# Designing a minibinder against a Burkholderiales chemotaxis protein

The target is a chemotaxis signal transduction protein from Burkholderiales.

Target sequence: MNPSKRPSLQSFEAELARKLAESAQRPQQAGWLALAFQGVRALLPLSQAGEIFAPTPLQRLPHCQPWVVGVADMRGTMCLIFDWVRLLDCAPQAPTPFEQAGAYWVGFNPAMGVHAALCVDRLYGLRHENDLEFESAQGRYLSGISRLARDAQGEQWLELDLHALCASAVFQNLLMPGFSRSVPAVPAVPLLT

Starting binder: MSILEEVEEVAEEFLEEVKRRGLDGLPPSDIKNELFNVLLDEFGDEVTILEIISIINEVFRRQ

Co-folded model of the target and the binder:
């Protein structure tokens, strides 16, 4: 398959990347990156957002929980790619075909020290406080969802909290229960074994 | 002495073996993926996947 034949990040995605870089230079403004995966709409605080990538070939991890999509090299940095909708037990509103990892990956802000990225089907751009009316989740969601919001069109959004997600036992227990490695350890040579 | 230091030593030995076999011209992502498999197979009970990823990123940065 030929990922380089996908349309490059063009006017919309390039503009969004510039806006993310600009917001990093003005840390006092609150803001969110609006995105969706499997029809679930979410708001990622800009302080937690990293770069936006087109998917690259990824290595599947069959020993891990189902929400672990795999690992991939994202511009020279290996990252975990994961299905946050499944991890957070959200009700998907649009099925993603089979094992698709989304149309985009949004990395965690590097300052968090966690090499991971969210799967995303759709990017909606930036949102500011004036665009949204927030309310507390009131214990209705797992760690990683801090608030609910509605926009002027009446659409509902989940506010993500990647700090809380990374601290959760669910995120830290990536391997399937009972996994154990007892195979003979002979180092494999790439592509020859 | 620490388990993370052992993981790092195995990663460095793997990369040296890749060089000795003349395979360092392969795409870096392919080499990283195979190293990830080796480290997960050997240390998966002792370290987290994210620790393995961090060590791979560190070792490749030192290339």
């Amino acid at each position: 398959m030929n990922p380089s034949k996908r349309p490059s990040l063009q006017s919309f995605e390039a503009e969004l990347a510039r806006k993310l870089a600009e917001s990093a230079q003005r840390p006092q403004q609150a803001g969110w990156l609006a995105l969706a995966f499997q029809g679930v709409r979410a708001l990622l605080p800009l302080s937690q957002a990293g770069e936006i990538f087109a998917p690259t070939p990824l290595q599947r991890l069959p020993h891990c929980q189902p929400w672990v999509v795999g690992v991939a090299d994202m511009r020279g940095t290996m990252c975990l790619i994961f299905d946050w909708v499944r991890l957070l037990d959200c009700a998907p509103q649009a099925p993603t075909p089979f094992e698709q990892a989304g149309a985009y990956w949004v990395g965690f802000n590097p300052a968090m020290g966690v090499h991971a990225a969210l799967c995303v089907d759709r990017l909606y751009g930036l949102r500011h406080e004036n665009d949204l009316e927030f309310e507390s989740a009131q214990g209705r969601y797992l760690s990683g969802i801090s608030r609910l919001a509605r926009d002027a069109q009446g659409e509902q959004w989940l506010e993500l909290d990647l700090h809380a997600l990374c601290a959760s036992a669910v995120f830290q227990n990536l391997l399937m229960p009972g996994f154990s490695r007892s195979v003979p350890a002979v180092p494999a040579v790439p592509l020859l074994t | 002495m620490s388990i993370l230091e052992e993981v790092e030593e195995v990663a460095e030995e793997f990369l040296e073996e890749v060089k000795r076999r003349g395979l360092d011209g392969l795409p870096p992502s392919d080499i990283k993926n195979e190293l990830f498999n080796v480290l997960l197979d050997e240390f998966g009970d002792e370290v987290t996947i994210l620790e393995i990823i961090s060590i791979i990123n560190e070792v490749f940065r030192r290339q």

All structures and binding effects here are computed predictions, not measurements.

## Helices 2 and 3 and their connecting loop

The first variant combines G44A in the binder's loop with I49Q and L50F in helix 3. G44 grazes target L175 and R181, I49 rests on target L174 and L175, and L50 meets target L80 and F171. The result is a looser predicted binder than the starting design, which remains the template, the design the next swaps are made on. No reliable pose emerges. A polar amide and a bulky ring may fit this greasy patch poorly, but their effects can't be separated.

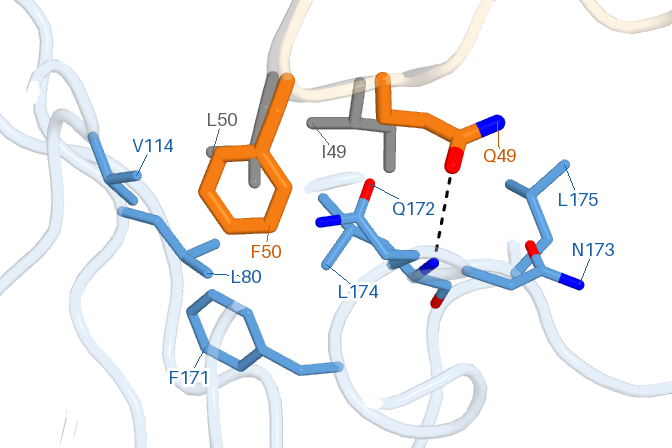
L50F and I49Q near target L80, F171, L174 and L175, with old side chains gray, new ones orange and target residues blue. In every panel, a dashed line is a polar contact in that particular model; the description keeps to bonds found in a majority of the models.

Next come K32R, N33S and D41A in helix 2, plus I56V in helix 3. K32 forms a salt bridge with target D73 and a hydrogen bond to the target's G76 backbone. N33 touches target Q59, D41 contacts target R181, and I56 skims target M78. Through these swaps, predicted affinity rises, and this becomes the template. R32 keeps the salt bridge, S33 hydrogen-bonds to target Q59, and A41 and V56 make no lasting contact. Elsewhere, binder N57 gains a hydrogen bond to target H115, and binder E34 reaches target L191. The new hydrogen bonds plausibly help, though no single swap can claim the gain.

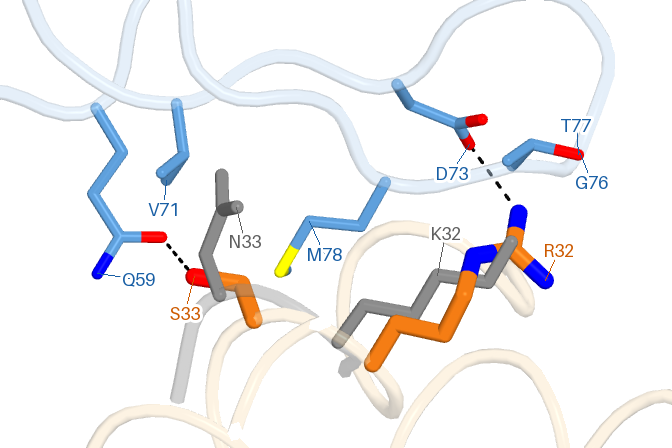
K32R and N33S beside target Q59, D73, G76 and M78.

P28G, S29A and N37S all fall in helix 2, where P28 has no stable partner, S29 leans on target D73, and N37 hydrogen-bonds to target Q59. Swap them in and the design ends up a stronger predicted binder, so all three carry forward. A29 and S37 keep the same interactions and G28 adds none, leaving the gain unexplained by contacts.

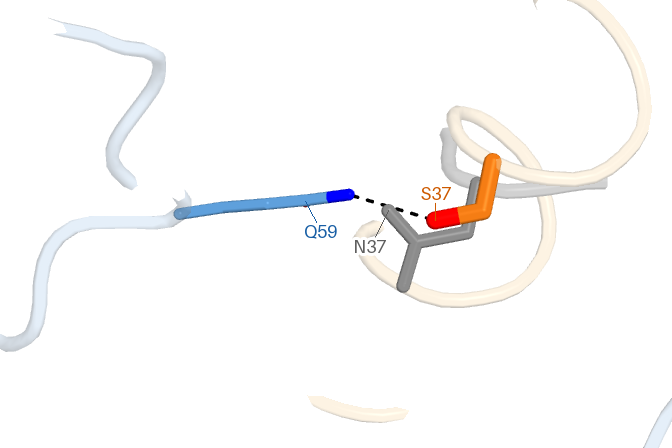
N37S next to target Q59.

Now take A29N and E42N in helix 2 with I53F in helix 3. A29 touches target D73, E42 has no steady contact, and I53 nestles among target V71, M78, L80 and H115. Carrying these swaps, the binder is predicted to bind far worse than the template, and they are dropped. The complex can't be modelled with confidence. One reading is that phenylalanine overfills a hydrophobic site that accommodates isoleucine.

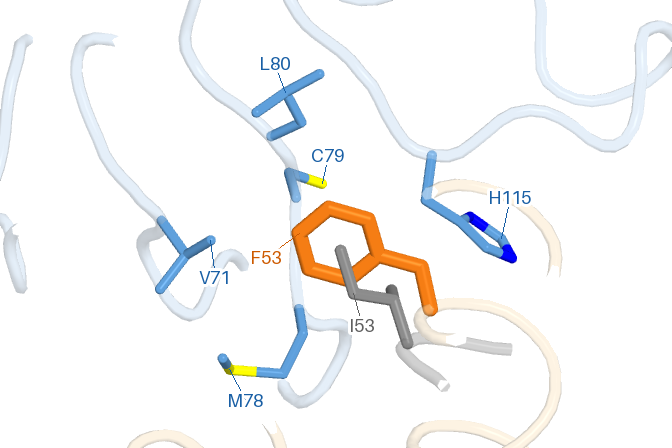
I53F among target V71, M78, L80 and H115.

Another variant makes L26Q in the loop before helix 2, E34D and L40V within that helix, and L50S. L26 has no regular partner, E34 touches target A188, L40 brushes target L61, and L50 covers target L80 and F171. This set gives a much looser predicted binder, so the template stands. There is no trustworthy pose, but a small polar serine would probably lose leucine's hydrophobic packing, and the other swaps may add to the cost.

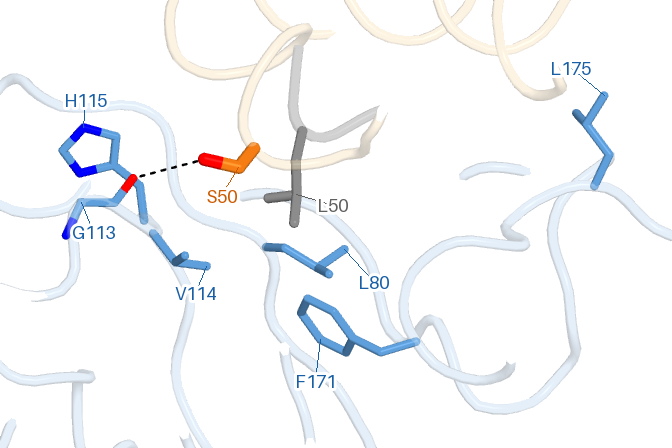
L50S near target L80, H115, F171 and L175.

E34A and E42R remove negative charge from helix 2, where E34 lies against target A188 and E42 engages nothing consistently. With this pair, predicted affinity holds about steady, and the template is kept. Neither new residue holds a target contact, which suggests that the touch on target A188 is dispensable.

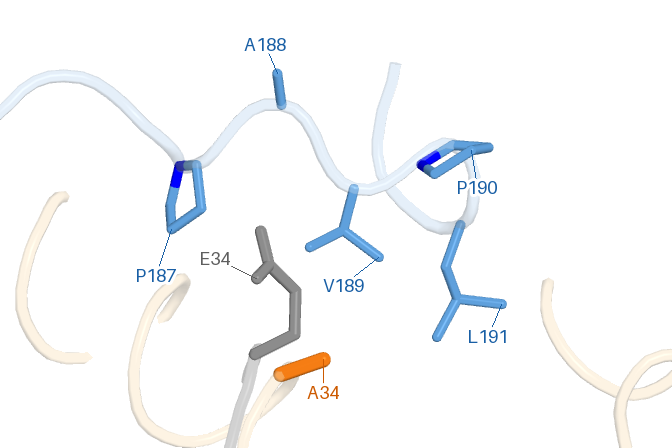
E34A beside target A188, V189 and P190.

F14S in helix 1 comes with F36V, S37Q and I53N. F14 has no steady target contact here, while S37 hydrogen-bonds to target Q59. F36, in helix 2, covers target L61, V71 and M78, sharing the last two with binder I53. Put these in and the binder ends up far weaker in prediction, and the set is discarded. No dependable pose is found. Shrinking F36 while making I53 polar likely strips much of the packing from that shared surface.

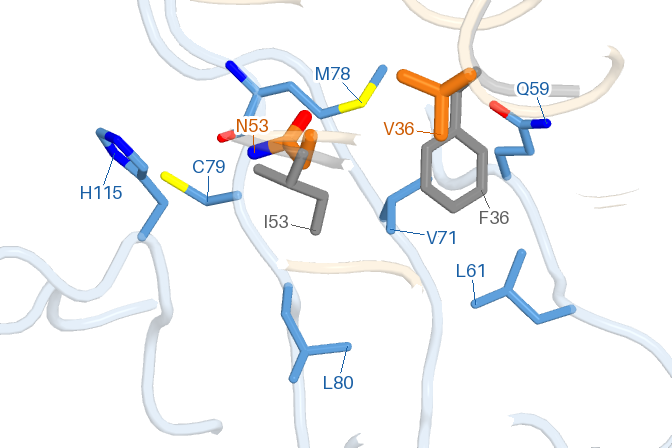
I53N and F36V laid onto the template's pose, near target L61, V71, M78, L80 and H115.

S37N restores the starting asparagine, and I49L moves a side-chain branch. In the template, S37 hydrogen-bonds to target Q59 and I49 now sits against target L61. With both swaps, the binder is expected to bind far worse, so neither is kept. N37 retains the hydrogen bond and touches target V186, while L49 meets target L174 instead of L61. Losing that packing may matter, as may the larger residue at 37, but such modest changes don't fully explain so large a drop.

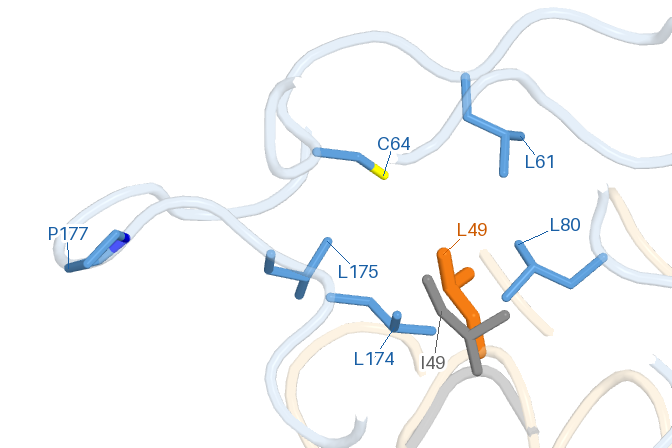
I49L near target L61, L80, L174 and L175.

## Around target D73, Q59 and M78

A29S, R32K, S33F and E34R rework the early part of helix 2. A29 and R32 both meet target D73, S33 hydrogen-bonds to target Q59, and E34 touches target A188. The resulting binder is predicted to be about as tight as the template, which stays. In a shifted pose, S29 still touches target D73, K32 keeps the salt bridge, and R34 finds no stable partner. F33 spreads over target Q59, V71, A72 and M78, perhaps making up in packing for the lost hydrogen bond.

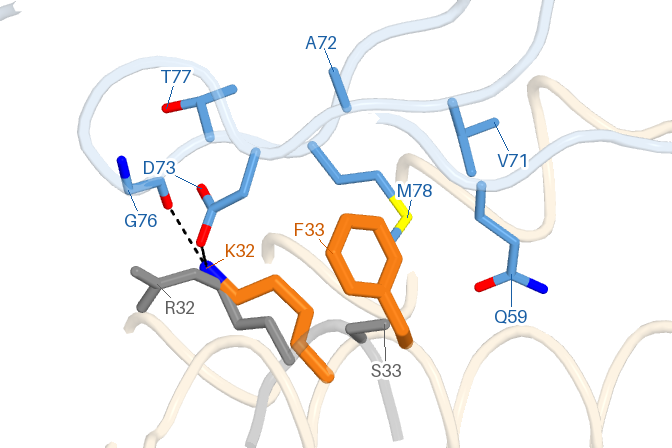
S33F and R32K with target Q59, V71, A72, D73 and M78.

F43Y changes a helix 2 residue with no lasting target contact, and I53V trims the side chain lodged among target V71, M78, L80 and H115. Through this pair, predicted affinity falls, and the template is unchanged. V53 still reaches target M78 and H115 but loses V71 and L80. Valine seems too short to fill the site, although the tyrosine could also contribute.

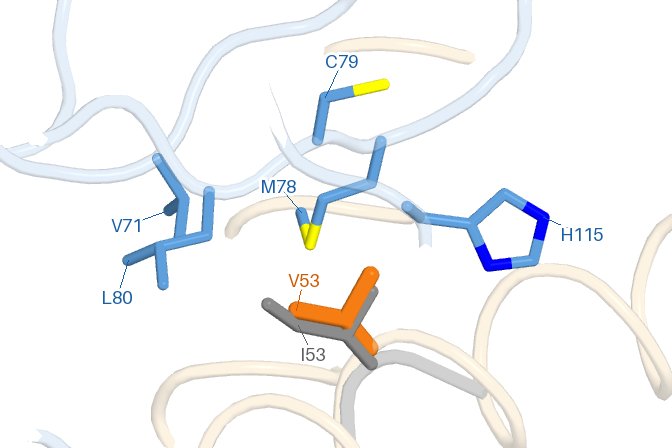
I53V among target V71, M78, L80 and H115.

R32H replaces the arginine paired with target D73, while G44V replaces a loop glycine that currently has no steady contact. Swap these in and you get a weaker predicted binder, which is set aside. H32 hydrogen-bonds to target D73, V44 rests on target L175 and R181, and binder L50 picks up target L174. Histidine is shorter and mostly neutral, so the lost salt bridge may outweigh the added packing. Valine might also strain the loop.

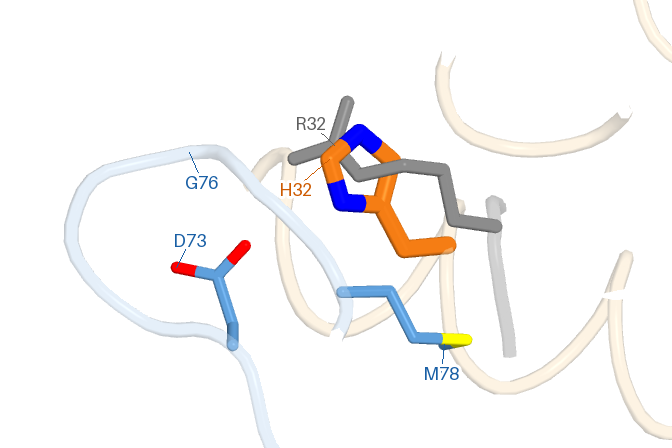
R32H beside target D73, G76 and M78.

## Helix 1 and the contact faces of helices 2 and 3

E12F in helix 1 and V38A in helix 2 both replace residues without a persistent target contact. Carrying them, the binder is predicted to bind better and becomes the template. Neither new side chain settles on the target, but binder L50 gains target L174. A subtle adjustment of the helices could be responsible, though the contacts offer no direct explanation.

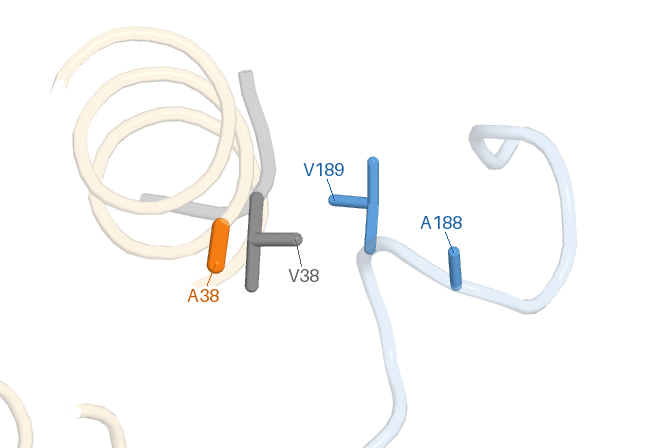
V38A near target A188 and V189.

V10L in helix 1 joins I53G, S54N and V56Y in helix 3. V10 has no regular target partner, I53 fills the site by target V71 and L80, and S54 and V56 just graze target H115 and M78, respectively. What results is a far looser predicted binder, and the swaps are not kept. Its placement is uncertain. Glycine removes the side chain at 53 and tends to destabilize helices, making it the likeliest cause, though tyrosine could also crowd target M78.

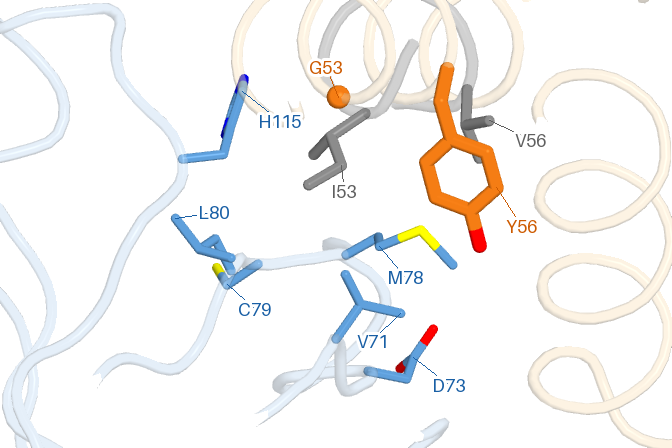
I53G and V56Y laid onto the template's pose, near target V71, D73, M78, L80 and H115.

E17F, R32N, D45G and L50V span the binder. E17, in helix 1, touches target L192. R32 and the loop residue D45 form salt bridges with target D73 and R181, respectively, and L50 lies on target L80, F171 and L174. With these swaps, predicted affinity falls sharply, and the template remains. No convincing pose is available, but neutralizing both salt bridges while shortening the leucine could reasonably explain the loss.

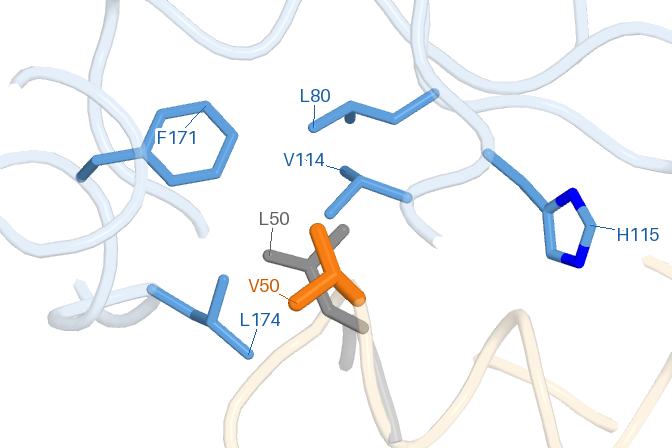
L50V near target L80, F171 and L174.

## Around target H115 and the neighboring surface

S54D and F60S both sit in helix 3, where S54 lightly brushes target H115 and F60 has no steady target contact. Make both swaps and the binder ends up far weaker in prediction, so neither carries forward. D54 still only skims target H115. Binder V56 settles onto target M78, but A29 loses target D73 and L50 loses target L174. Either the new charge or the loss of a ring that may support the binder's fold could be responsible.

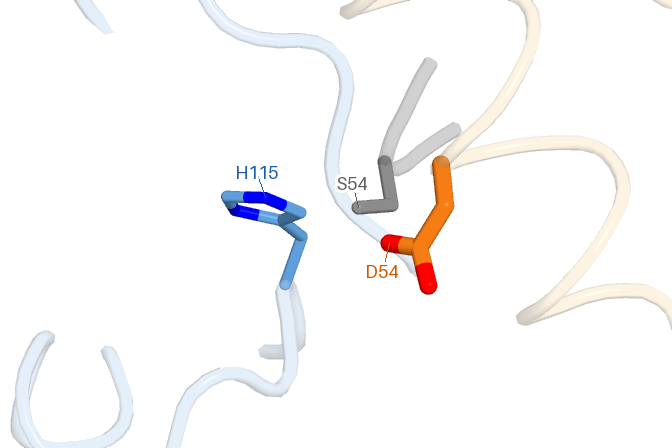
S54D beside target H115.

Consider S37I, E42K, D45N and N57M. S37 hydrogen-bonds to target Q59, E42 has no fixed partner, and D45 pairs with target R181. N57, in helix 3, lies against target T77, M78 and H115, hydrogen-bonding to the M78 backbone and to H115. Bearing this set, the binder is expected to bind far worse, and the template is retained. The bound arrangement is unresolved. Isoleucine and methionine can't reproduce those hydrogen bonds and asparagine can't form the salt bridge, so several polar losses probably add up.

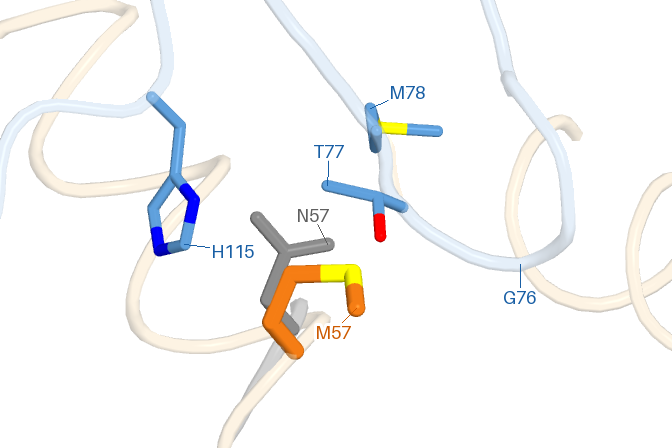
N57M with target G76, T77, M78 and H115.

F14V comes with F36N and S37N. In this template F14 touches target L192, F36 covers target Q59, L61, V71 and M78, and S37 hydrogen-bonds to target Q59. The outcome is a much looser predicted binder, which is not kept. The pose moves: V14 loses its contact, N36 retains only target M78, and N37 meets target P62. Binder L40 gains target L61, while A29 and L50 lose target D73 and L174, respectively, among other rearrangements. Removing the broad ring at 36 is a plausible cause, but both variants that remove it also change positions 14 and 37.

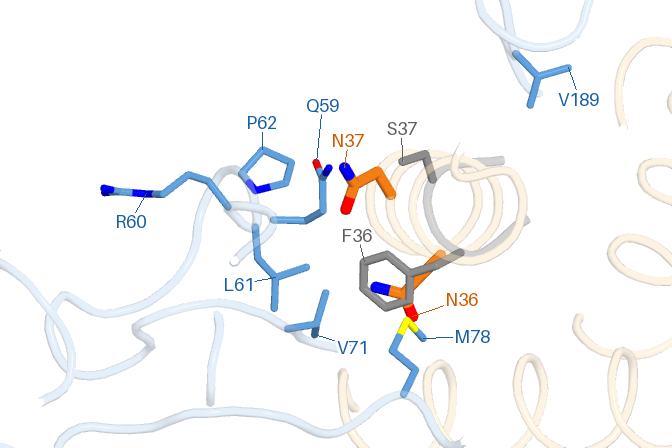
F36N and S37N near target Q59, L61, P62, V71 and M78.

E6R and E16A in helix 1 accompany another try of S54D. Neither glutamate has a lasting target contact, and S54 only grazes target H115. Through these swaps, predicted affinity holds roughly steady, and the template stays. R6 and A16 gain no partners, and D54 remains at the edge of target H115. Aspartate therefore looks tolerable here, which points toward F60S in the earlier loss, unless the helix 1 swaps are compensating.

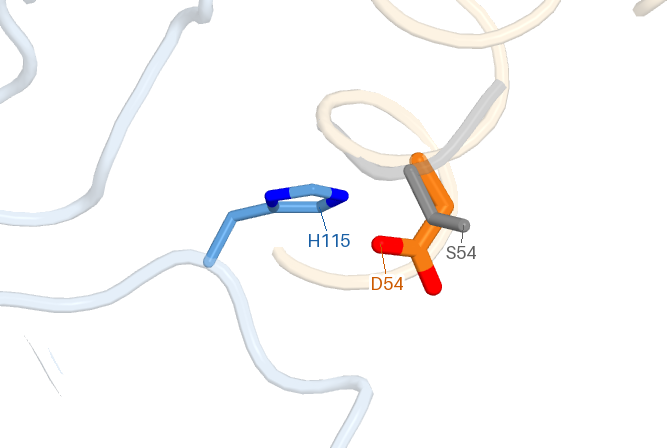
S54D next to target H115.

## The interface as a whole

The best design is the template established by E12F and V38A, which also carries P28G, S29A, K32R, N33S, N37S, D41A and I56V. It is predicted to bind far better than the starting design, with a confidently modelled interface.

Final binder: MSILEEVEEVAFEFLEEVKRRGLDGLPGADIRSELFSALLAEFGDEVTILEIISIVNEVFRRQ

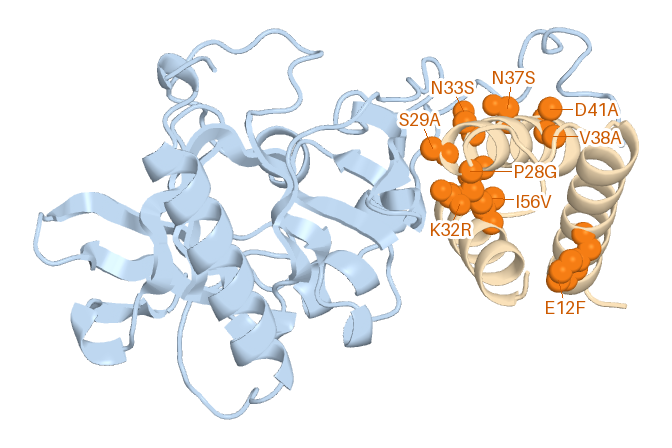
The whole final complex, with the target pale blue, the binder pale orange and side chains that differ from the start as orange spheres.

The predictions favor a closely fitted hydrophobic center on helices 2 and 3. That means an aromatic F36 over target L61, V71 and M78, with I53 among target V71, M78, L80 and H115. Beside them, I49 and L50 cover the patch formed by target L61, L80, F171 and L174. Every variant that changes one of these positions has weaker predicted binding, even with a conservative replacement, although each also carries other swaps.

Around that center, the favored designs have complementary polar groups: arginine or lysine at 32 for target D73, a small serine at 37 for target Q59, aspartate at 45 for target R181, and asparagine at 57 for target H115 and the M78 backbone. Binder position 33 appears to accept serine or phenylalanine, and positions 6, 16, 34, 42 and 54 show room for variation.

The predictions argue against resizing the central hydrophobic residues, making them polar, or removing the surrounding salt bridges and the hydrogen bonds at 37 and 57. They also suggest keeping binder F60, since a residue with no steady target contact may still support the ones that form the interface.